Interviewer: What is the target, and where does the antibody sit on it?

Designer: It is a cadherin domain of human protocadherin beta-1. The antibody Fv lies across several beta strands and their adjoining loops.

Interviewer: The target sequence is: SRLVYRAQVSENSPNGSLVATVTAVDLDEGTNKAITYSLAQNPEAILKTFQIDPQNGEVRLRGPLDFEAIETYDIDIQATDGGGLSAHSKVLVEVVDVNDNPPEV

The starting Fv is: VH: QVQLVQSGAEVKKPGSSVKVSCKASGYNFRINSIEWVRQAPGQGLEWMGIIVVRSGTTDYNQRFKGRVTITADESTSTAYMELSSLRSEDTAVYYCARQLRGGTGYGWLWGQGTLVTVSS VL: DIVMTQTPLSLSVTPGQPASISCRSSQSLPEINGIIPFHWYLQKPGQSPQLLIYEASNRASGVPDRFSGSGSGTDFTLKISRVEAEDVGVYYCMQNGINPVTFGQGTKLEIK

Here is the predicted structure of the unmutated complex.
């Protein structure tokens, strides 16, 4: 099954802020020689907003968050080993408002 | 004001299905997600799954082995959780919840709960 | 699945005395930009759960300052400096960093 990571970012986070780190545990076999991470299969809105380091799996902001239109981003991560096997995981990113009061009830 | 109002209590027979509704108001339903959690009498909390309303993406607790289906209807701002092949062990209060938007909080706002009783 | 283990499972406390509840996760919960996906809820008798502490240490709005949370990694603690009658209920820890979202077993607090 696919791992689903949950992450939070402040609406005012600068470009380059770390969002999540994804690890390709589903490419079982301890002999994964070169894991390449990719966001390429996501819609353009995701590609404009997020980037992933192809070697270390770090997901970071690359563009402004559209806080008024999207509070939760749904990002598909593809990990591919040197043998051509692929695994998928997902990051659900919640955008939070820095200046809101904490909710009650 | 933000509210989650759930459908009323139900009594079901084993082997049937139940569909609990959760009507949201006071916020933009489309841009948020809805979680479902249940609580058997006298027991703890058990997460069932999430729907990301905008994309329709769902993820479910594998303990339910495909018996749970979560959907959302943007036109009525209502989320639904359907649990099939009911057993007596599914007797519980079912809650919907949403992720809170403020205060860097990752906490949830919960609906009032829906008691589902499964008995023959 | 990340298992959240609470201790104790039940507390009986004289009003005015302190209480402490521990929660341990089976895996380290990540801290990214100061955000820890760990929260405390209180479920008072007959009610839905209510957020008490978010991100390990932040009080939700309206929560008295006698409640405090701390911890990181795998060990988290909720403290009540002076228990009052209104604090009766079941306390749950929760992680929502990786699905499935998981809760501790609950700690029932009663007044002695």
């Amino acid at each position: 099954s696919r791992l689903v990571y949950r992450a939070q970012v402040s609406e005012n986070s600068p470009n380059g802020s770390l969002v999540a780190t994804v690890t390709a545990v589903d490419l079982d076999e301890g002999t994964n020689k070169a894991i390449t991470y990719s966001l390429a299969q996501n819609p353009e809105a995701i590609l404009k907003t997020f980037q992933i380091d192809p070697q270390n799996g770090e997901v970071r902001l690359r563009g402004p968050l559209d806080f008024e239109a999207i509070e939760t981003y749904d990002i598909d991560i593809q990990a591919t080993d040197g043998g051509g096997l692929s695994a998928h995981s997902k990051v659900l990113v919640e955008v939070v408002d820095v200046n809101d009061n904490p909710p009650e009830v | 004001q933000v509210q989650l109002v759930q459908s009323g209590a139900e009594v079901k027979k084993p082997g049937s299905s139940v569909k609990v509704s959760c009507k949201a108001s006071g916020y933009n339903f489309r841009i948020n997600s809805i979680e479902w959690v249940r609580q058997a009498p006298g027991q703890g909390l058990e997460w069932m799954g999430i729907i990301v309303v905008r994309s329709g993406t769902t993820d479910y607790n594998q303990r339910f082995k495909g018996r749970v289906t979560i959907t959302a209807d943007e036109s009525t701002s209502t989320a639904y959780m359907e649990l099939s092949s009911l057993r007596s062990e599914d007797t519980a209060v079912y809650y919907c919840a949403r992720q809170l938007r403020g205060g860097t909080g990752y906490g949830w706002l919960w609906g009032q709960g829906t008691l589902v009783t499964v008995s023959s | 699945d990340i298992v959240m283990t609470q201790t104790p499972l039940s507390l009986s406390v004289t009003p005015g005395q302190p209480a402490s509840i521990s929660c341990r996760s089976s895996q380290s919960l990540p801290e990214i930009n100061g955000i820890i996906p760990f929260h405390w809820y209180l479920q008072k008798p007959g009610q839905s759960p209510q957020l008490l502490i978010y991100e390990a240490s932040n009080r939700a709005s309206g929560v008295p300052d006698r409640f405090s949370g701390s911890g990181s990694g795998t060990d988290f603690t909720l403290k009540i400096s002076r228990v009052e009658a209104e604090d009766v209920g079941v306390y749950y820890c929760m992680q929502n960093g990786i699905n499935p979202v998981t809760f501790g077993q609950g700690t029932k607090l009663e007044i002695k």

How are the variants judged?

Designer: Every structure and outcome comes from computational prediction, with nothing measured in a lab. Each variant is compared with the parent sequence, the best so far, and its substitutions carry forward only if it does better. Numbering is sequential along each chain. Antibody residues are marked VH or VL, and unmarked residues are the target's.

Interviewer: Does the VH Arg101Tyr variant bind less well than the parent sequence?

Designer: Yes, it is predicted to bind less well. This CDR-H3 arginine rests against Phe67 and forms a salt bridge with Glu71. Tyrosine cannot supply that charge, a plausible cause, though the variant has no reliable pose to inspect.

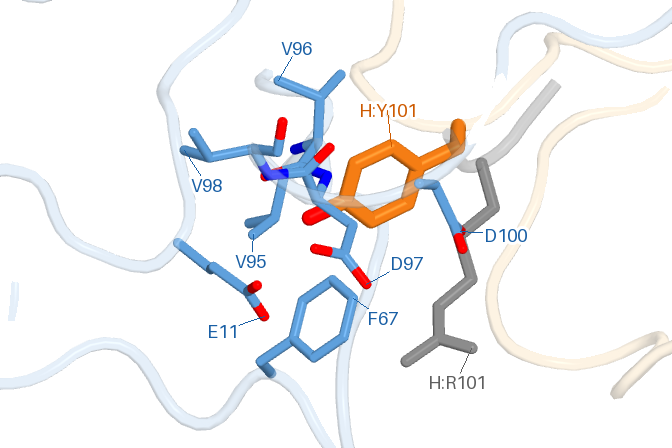
VH Arg101Tyr is overlaid on the parent's pose, with the old side chain gray, the new one orange, and target residues including Phe67, Val95 and Asp97 blue. Here and below, any dashes link polar atoms that lie close in one sampled model; a bond that most other predictions lack is treated as absent in the text.

Interviewer: After VL Asn99Trp, how well does the antibody bind?

Designer: Far less well, by prediction. The CDR-L3 asparagine pairs its backbone with Val4 and hydrogen-bonds to Arg6. Tryptophan may be too bulky for that space, but its placement is uncertain.

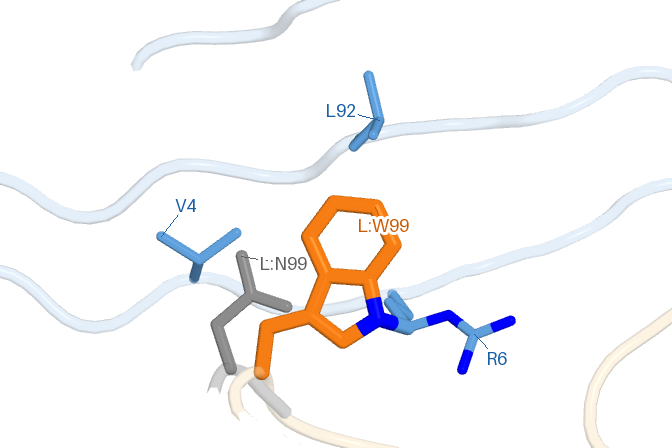
VL Asn99Trp is shown with target Val4, Arg6 and Leu92.

Interviewer: Would VH Ser33Asn + VH Arg101Val count as affinity maturation?

Designer: No, predicted affinity erodes sharply, and no dependable pose emerges. The CDR-H1 serine only grazes Thr72, so losing the arginine's bridge to Glu71 is the more obvious suspect, but either substitution could contribute.

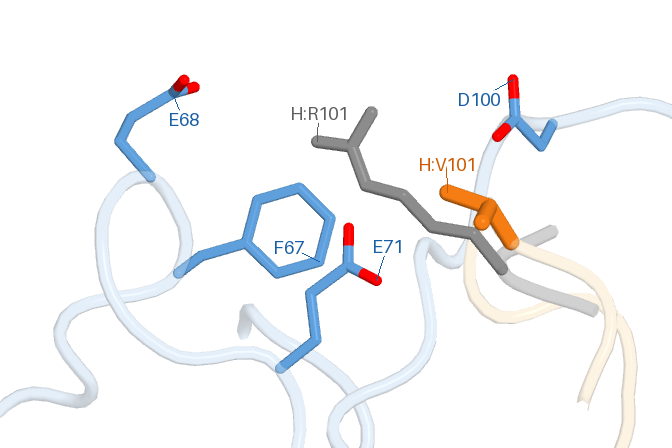
VH Arg101Val is overlaid on the parent's pose near target Phe67, Glu68 and Glu71.

Interviewer: Would I regret ordering VH Arg101Gly?

Designer: Probably, as modelled binding gets worse. Glycine gives up the arginine's hold on Phe67 and Glu71 and makes no stable contact. The antibody shifts and VH Arg54 bridges to Glu71 instead, apparently without making up the loss.

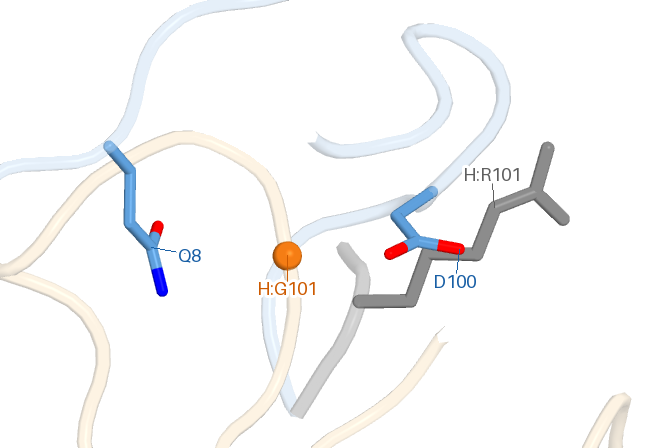
VH Arg101Gly is shown near target Gln8 and Asp100, with the parent overlaid on the new pose.

Interviewer: Does VH Thr57Ser + VL Ile98Phe raise binding?

Designer: It doesn't; predicted binding is about flat. In CDR-H2, serine keeps threonine's hydrogen bond to Asp74 and adds one to Lys90, but loses the packing against both. In CDR-L3, phenylalanine lies against Tyr5 as isoleucine does. Some neighbouring contacts lapse, and neither substitution is kept.

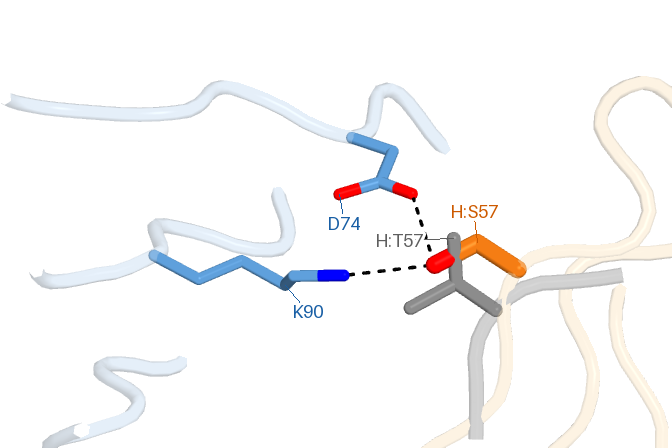
VH Thr57Ser is shown with target Asp74 and Lys90.

Interviewer: Does VH Ser33Ile + VH Glu35Arg hurt or help?

Designer: It hurts badly in the prediction, leaving the pose unresolved. The serine hardly reaches Thr72, whereas VH Glu35 forms a salt bridge with Arg6. Reversing that charge probably brings repulsion, although the isoleucine's share is unknown.

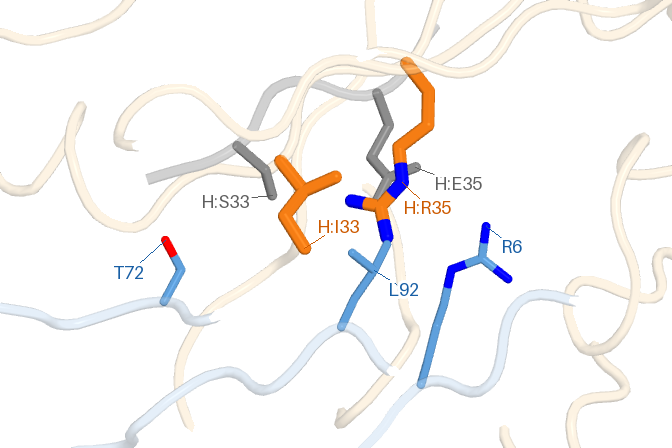
VH Ser33Ile + VH Glu35Arg is shown with target Arg6, Thr72 and Leu92.

Interviewer: Does the VL Asn99Val variant bind less well than the parent sequence?

Designer: Yes, computed binding is far weaker, with no trustworthy pose. Valine's side chain cannot replace asparagine's hydrogen bond to Arg6, and its branching may disturb the backbone pairing with Val4. Since valine is small, bulk seems not to be the only concern here.

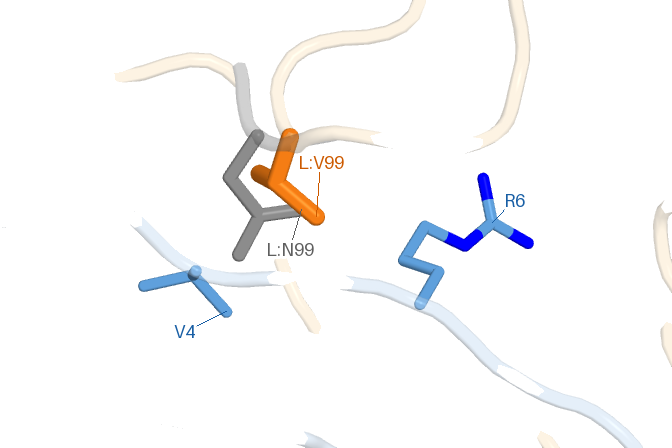
VL Asn99Val is shown with target Val4 and Arg6.

Interviewer: After VH Ile31Leu + VL Asn96Gly, how well does it bind?

Designer: Less well than before, the prediction suggests. The CDR-H1 isoleucine leans on Ala69 and Glu71 and bonds to the latter's backbone, while leucine only skims the target in a shifted pose. VL position 96 brushes Arg6 either way. That points toward the leucine without isolating it.

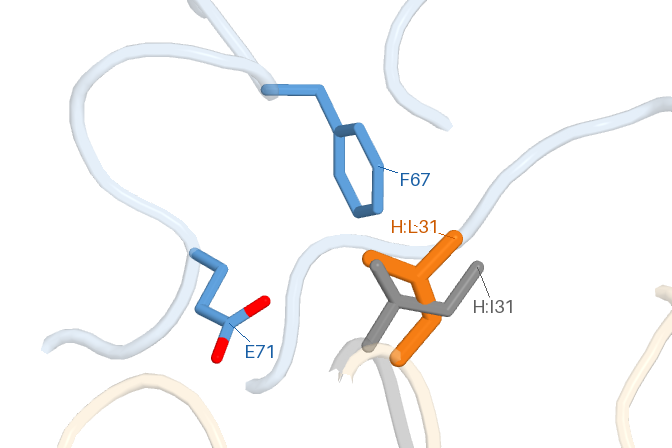
VH Ile31Leu is shown near target Phe67 and Glu71, with the parent overlaid on the new pose.

Interviewer: Would VH Arg54Lys be an affinity-maturing change?

Designer: No, expected affinity stays about level. The CDR-H2 arginine hydrogen-bonds to the Ala69 backbone, whereas lysine forms a salt bridge with Glu71. The pose moves and VH Asn32 loses its bond to Glu71, so gains and losses may cancel.

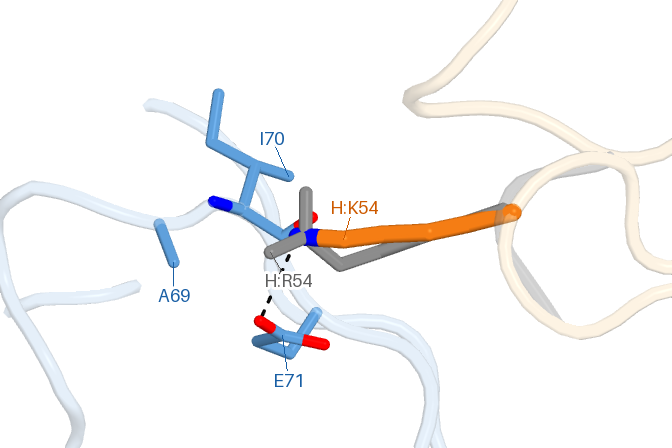
VH Arg54Lys is shown near target Ala69, Ile70 and Glu71, with the parent overlaid on the new pose.

Interviewer: Is VL Asn99Met something I'd regret ordering?

Designer: Probably; predicted binding drops. Methionine retains the backbone pairing with Val4 and the packing on Val4 and Arg6, but the hydrogen bond to Arg6 goes and the antibody shifts. Its flexibility may explain why it costs less than tryptophan or valine.

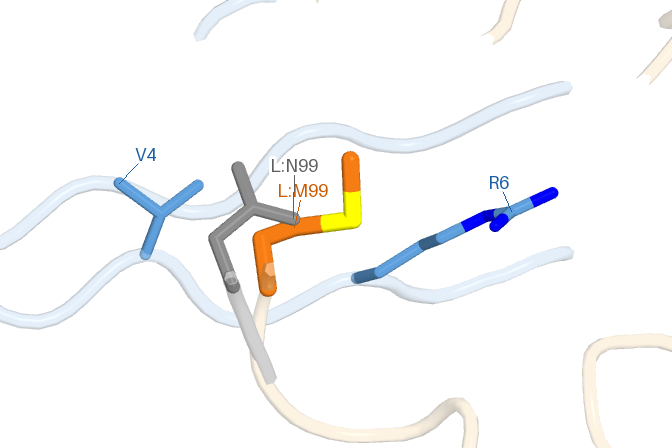
VL Asn99Met is shown with target Val4 and Arg6.

Interviewer: Tell me whether VH Glu35Met + VH Leu109Ile raises binding.

Designer: It doesn't; it greatly lowers modelled binding, and the antibody cannot be placed reliably. The CDR-H3 leucine scarcely meets Glu104, while neutral methionine cannot keep the glutamate's bridge to Arg6. The missing charge is the likelier cause, though the effects are not separated.

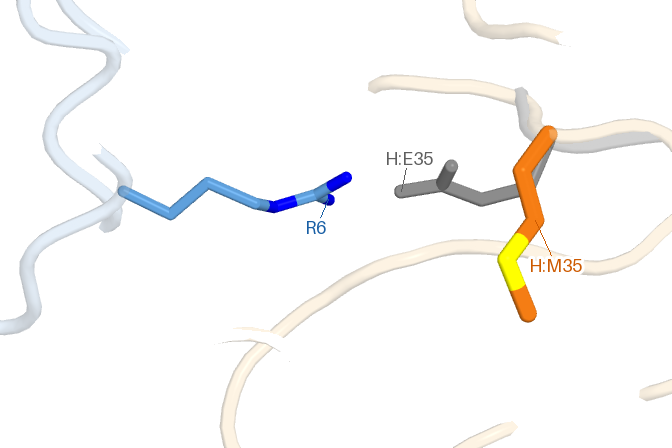
VH Glu35Met is overlaid on the parent's pose beside target Arg6.

Interviewer: Does VH Ile31Gly hurt or help?

Designer: It helps predicted binding greatly, and this becomes the parent sequence. Isoleucine's packing on Ala69 and Glu71 disappears, but glycine keeps the backbone hydrogen bond to Glu71 and adds one to Thr72. VH Asn32 also settles against Glu71. Having no side chain probably lets the loop approach closely and pair better with the target's backbone.

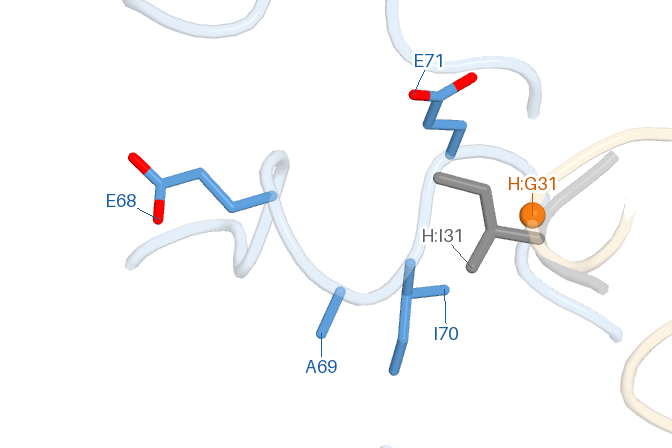
VH Ile31Gly is shown with target Glu68, Ala69, Ile70 and Glu71.

Interviewer: Does VH Arg101Phe + VL Val101Asp bind less well than this parent sequence?

Designer: Yes, it is expected to bind far less well. Phenylalanine removes the charge that pairs with Glu71, and aspartate replaces a nonpolar CDR-L3 contact on Arg6. An acid might seem suited to Arg6, but burying one can be costly. Without a credible pose, the blame cannot be divided.

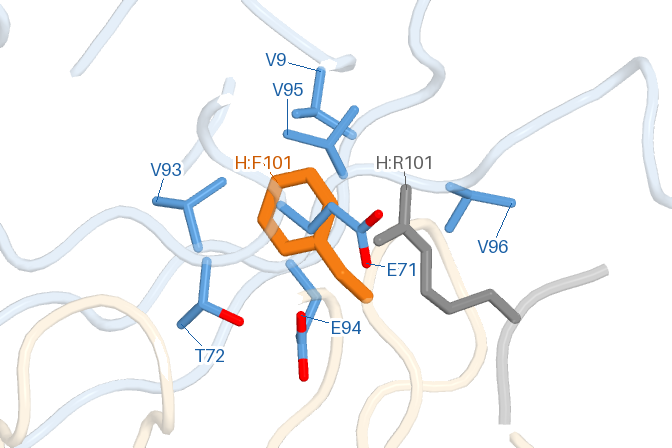
VH Arg101Phe is overlaid on the parent's pose near target Glu71, Thr72 and Glu94.

Interviewer: After VH Asp59Thr + VL Gly97Ala, how well does it bind?

Designer: Probably less well, going by the prediction. VH position 59 stays marginal near Val4, and the alanine keeps glycine's backbone bond with Arg6. VH Arg101 loses its packing on Phe67, but the local contacts don't explain the decline.

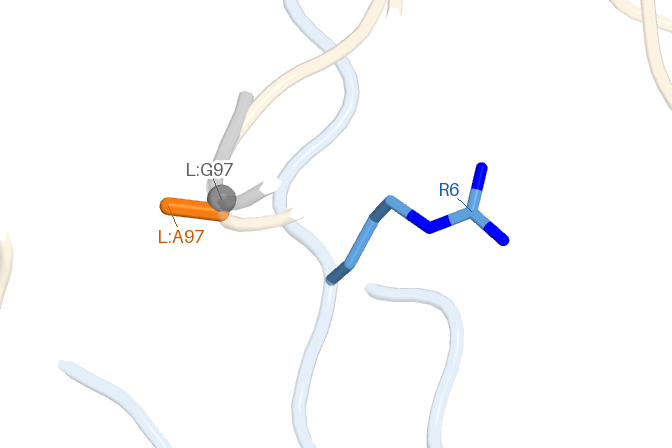
VL Gly97Ala is shown with target Arg6.

Interviewer: Would VH Glu35His + VH Gly103Gln mature affinity?

Designer: No, computed affinity falls steeply, and the pose is uncertain. Histidine lacks the negative charge that pairs with Arg6. The CDR-H3 glycine bonds through its backbone to Asn101, in a conformation glutamine may not tolerate. Either could matter.

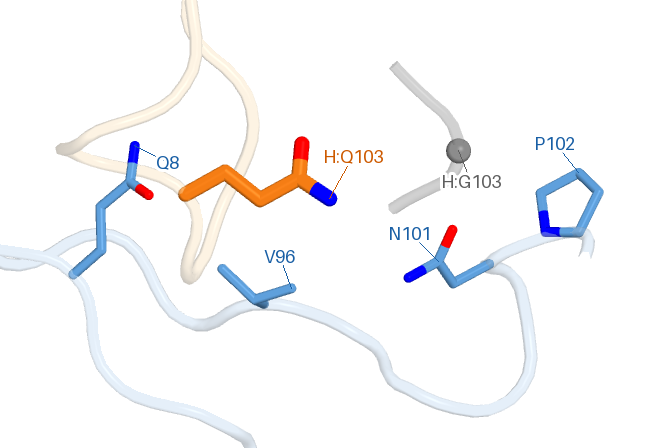
VH Gly103Gln is overlaid on the parent's pose near target Gln8, Val96 and Asn101.

Interviewer: Would I regret ordering VL Pro37Leu?

Designer: No, predicted binding improves, and it joins the parent sequence. The CDR-L1 proline makes no lasting contact, whereas leucine reaches across Arg6, Ala7 and Gln8. VH Arg101 also gains a backbone bond with Asp97. Covering that strand with a longer nonpolar side chain plausibly outweighs VL Val101 losing contact with Arg6.

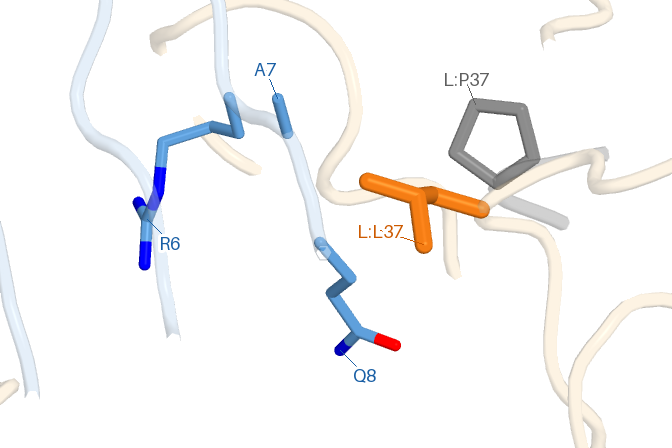
VL Pro37Leu is shown with target Arg6, Ala7 and Gln8.

Interviewer: Does VH Ser55Thr + VH Tyr106Arg raise binding?

Designer: It does in the prediction, and both are kept. Threonine preserves serine's hydrogen bond to Asp74. Where the CDR-H3 tyrosine only brushes Val96, arginine lies against it and hydrogen-bonds to the Asp97 backbone, though VH Arg54 loses its bond to Ala69. The new arginine's reach may explain the gain, but the credit belongs to the pair.

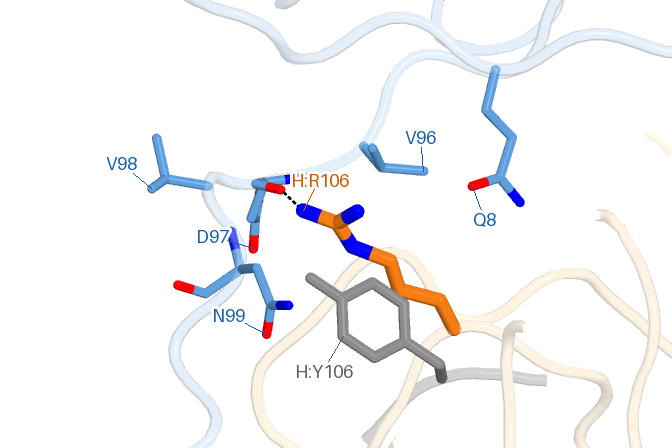
VH Tyr106Arg is shown with target residues including Gln8, Val96 and Asp97.

Interviewer: Which design is best overall?

Designer: The one carrying VH Ile31Gly + VH Ser55Thr + VH Tyr106Arg + VL Pro37Leu. It has a confidently modelled interface and is predicted to bind far better than the start.

Its sequence is: VH: QVQLVQSGAEVKKPGSSVKVSCKASGYNFRGNSIEWVRQAPGQGLEWMGIIVVRTGTTDYNQRFKGRVTITADESTSTAYMELSSLRSEDTAVYYCARQLRGGTGRGWLWGQGTLVTVSS VL: DIVMTQTPLSLSVTPGQPASISCRSSQSLPEINGIILFHWYLQKPGQSPQLLIYEASNRASGVPDRFSGSGSGTDFTLKISRVEAEDVGVYYCMQNGINPVTFGQGTKLEIK

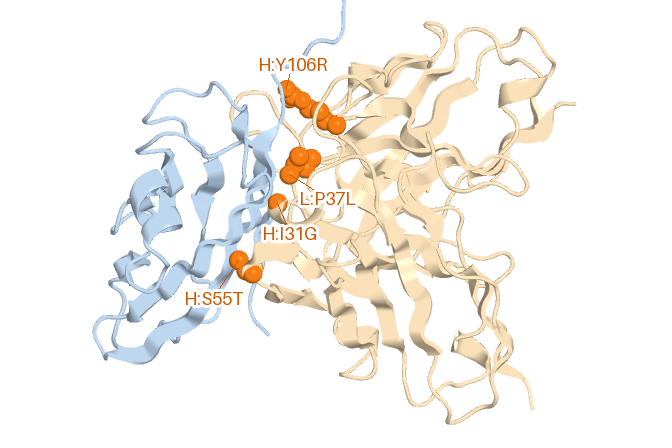
The whole final complex shows the target in pale blue and the antibody in pale orange, with side chains that differ from the start as orange spheres.

Interviewer: What does this target want from a binder?

Designer: The predictions favor matched charges and close backbone pairing. Around Arg6, they favor an acid at VH Glu35, a compact hydrogen-bonding amide at VL Asn99 and nonpolar packing from VL Leu37, with VL Gly97 pairing backbones. VH Arg101 supplies a long, positive side chain, which bridges both Glu71 and Glu94 in the final model. Beside Glu71 and Thr72, they favor having no side chain, as at VH Gly31.

Small hydroxyl residues at VH positions 55 and 57 suit Asp74, and VH Arg106 suits Val96 and Asp97, though that evidence comes from paired substitutions. The predictions argue against removing the charge at VH position 101 or placing hydrophobic residues at VL position 99. Every variant that replaces VH Glu35 also fares far worse, always alongside another substitution, so they favor keeping that glutamate.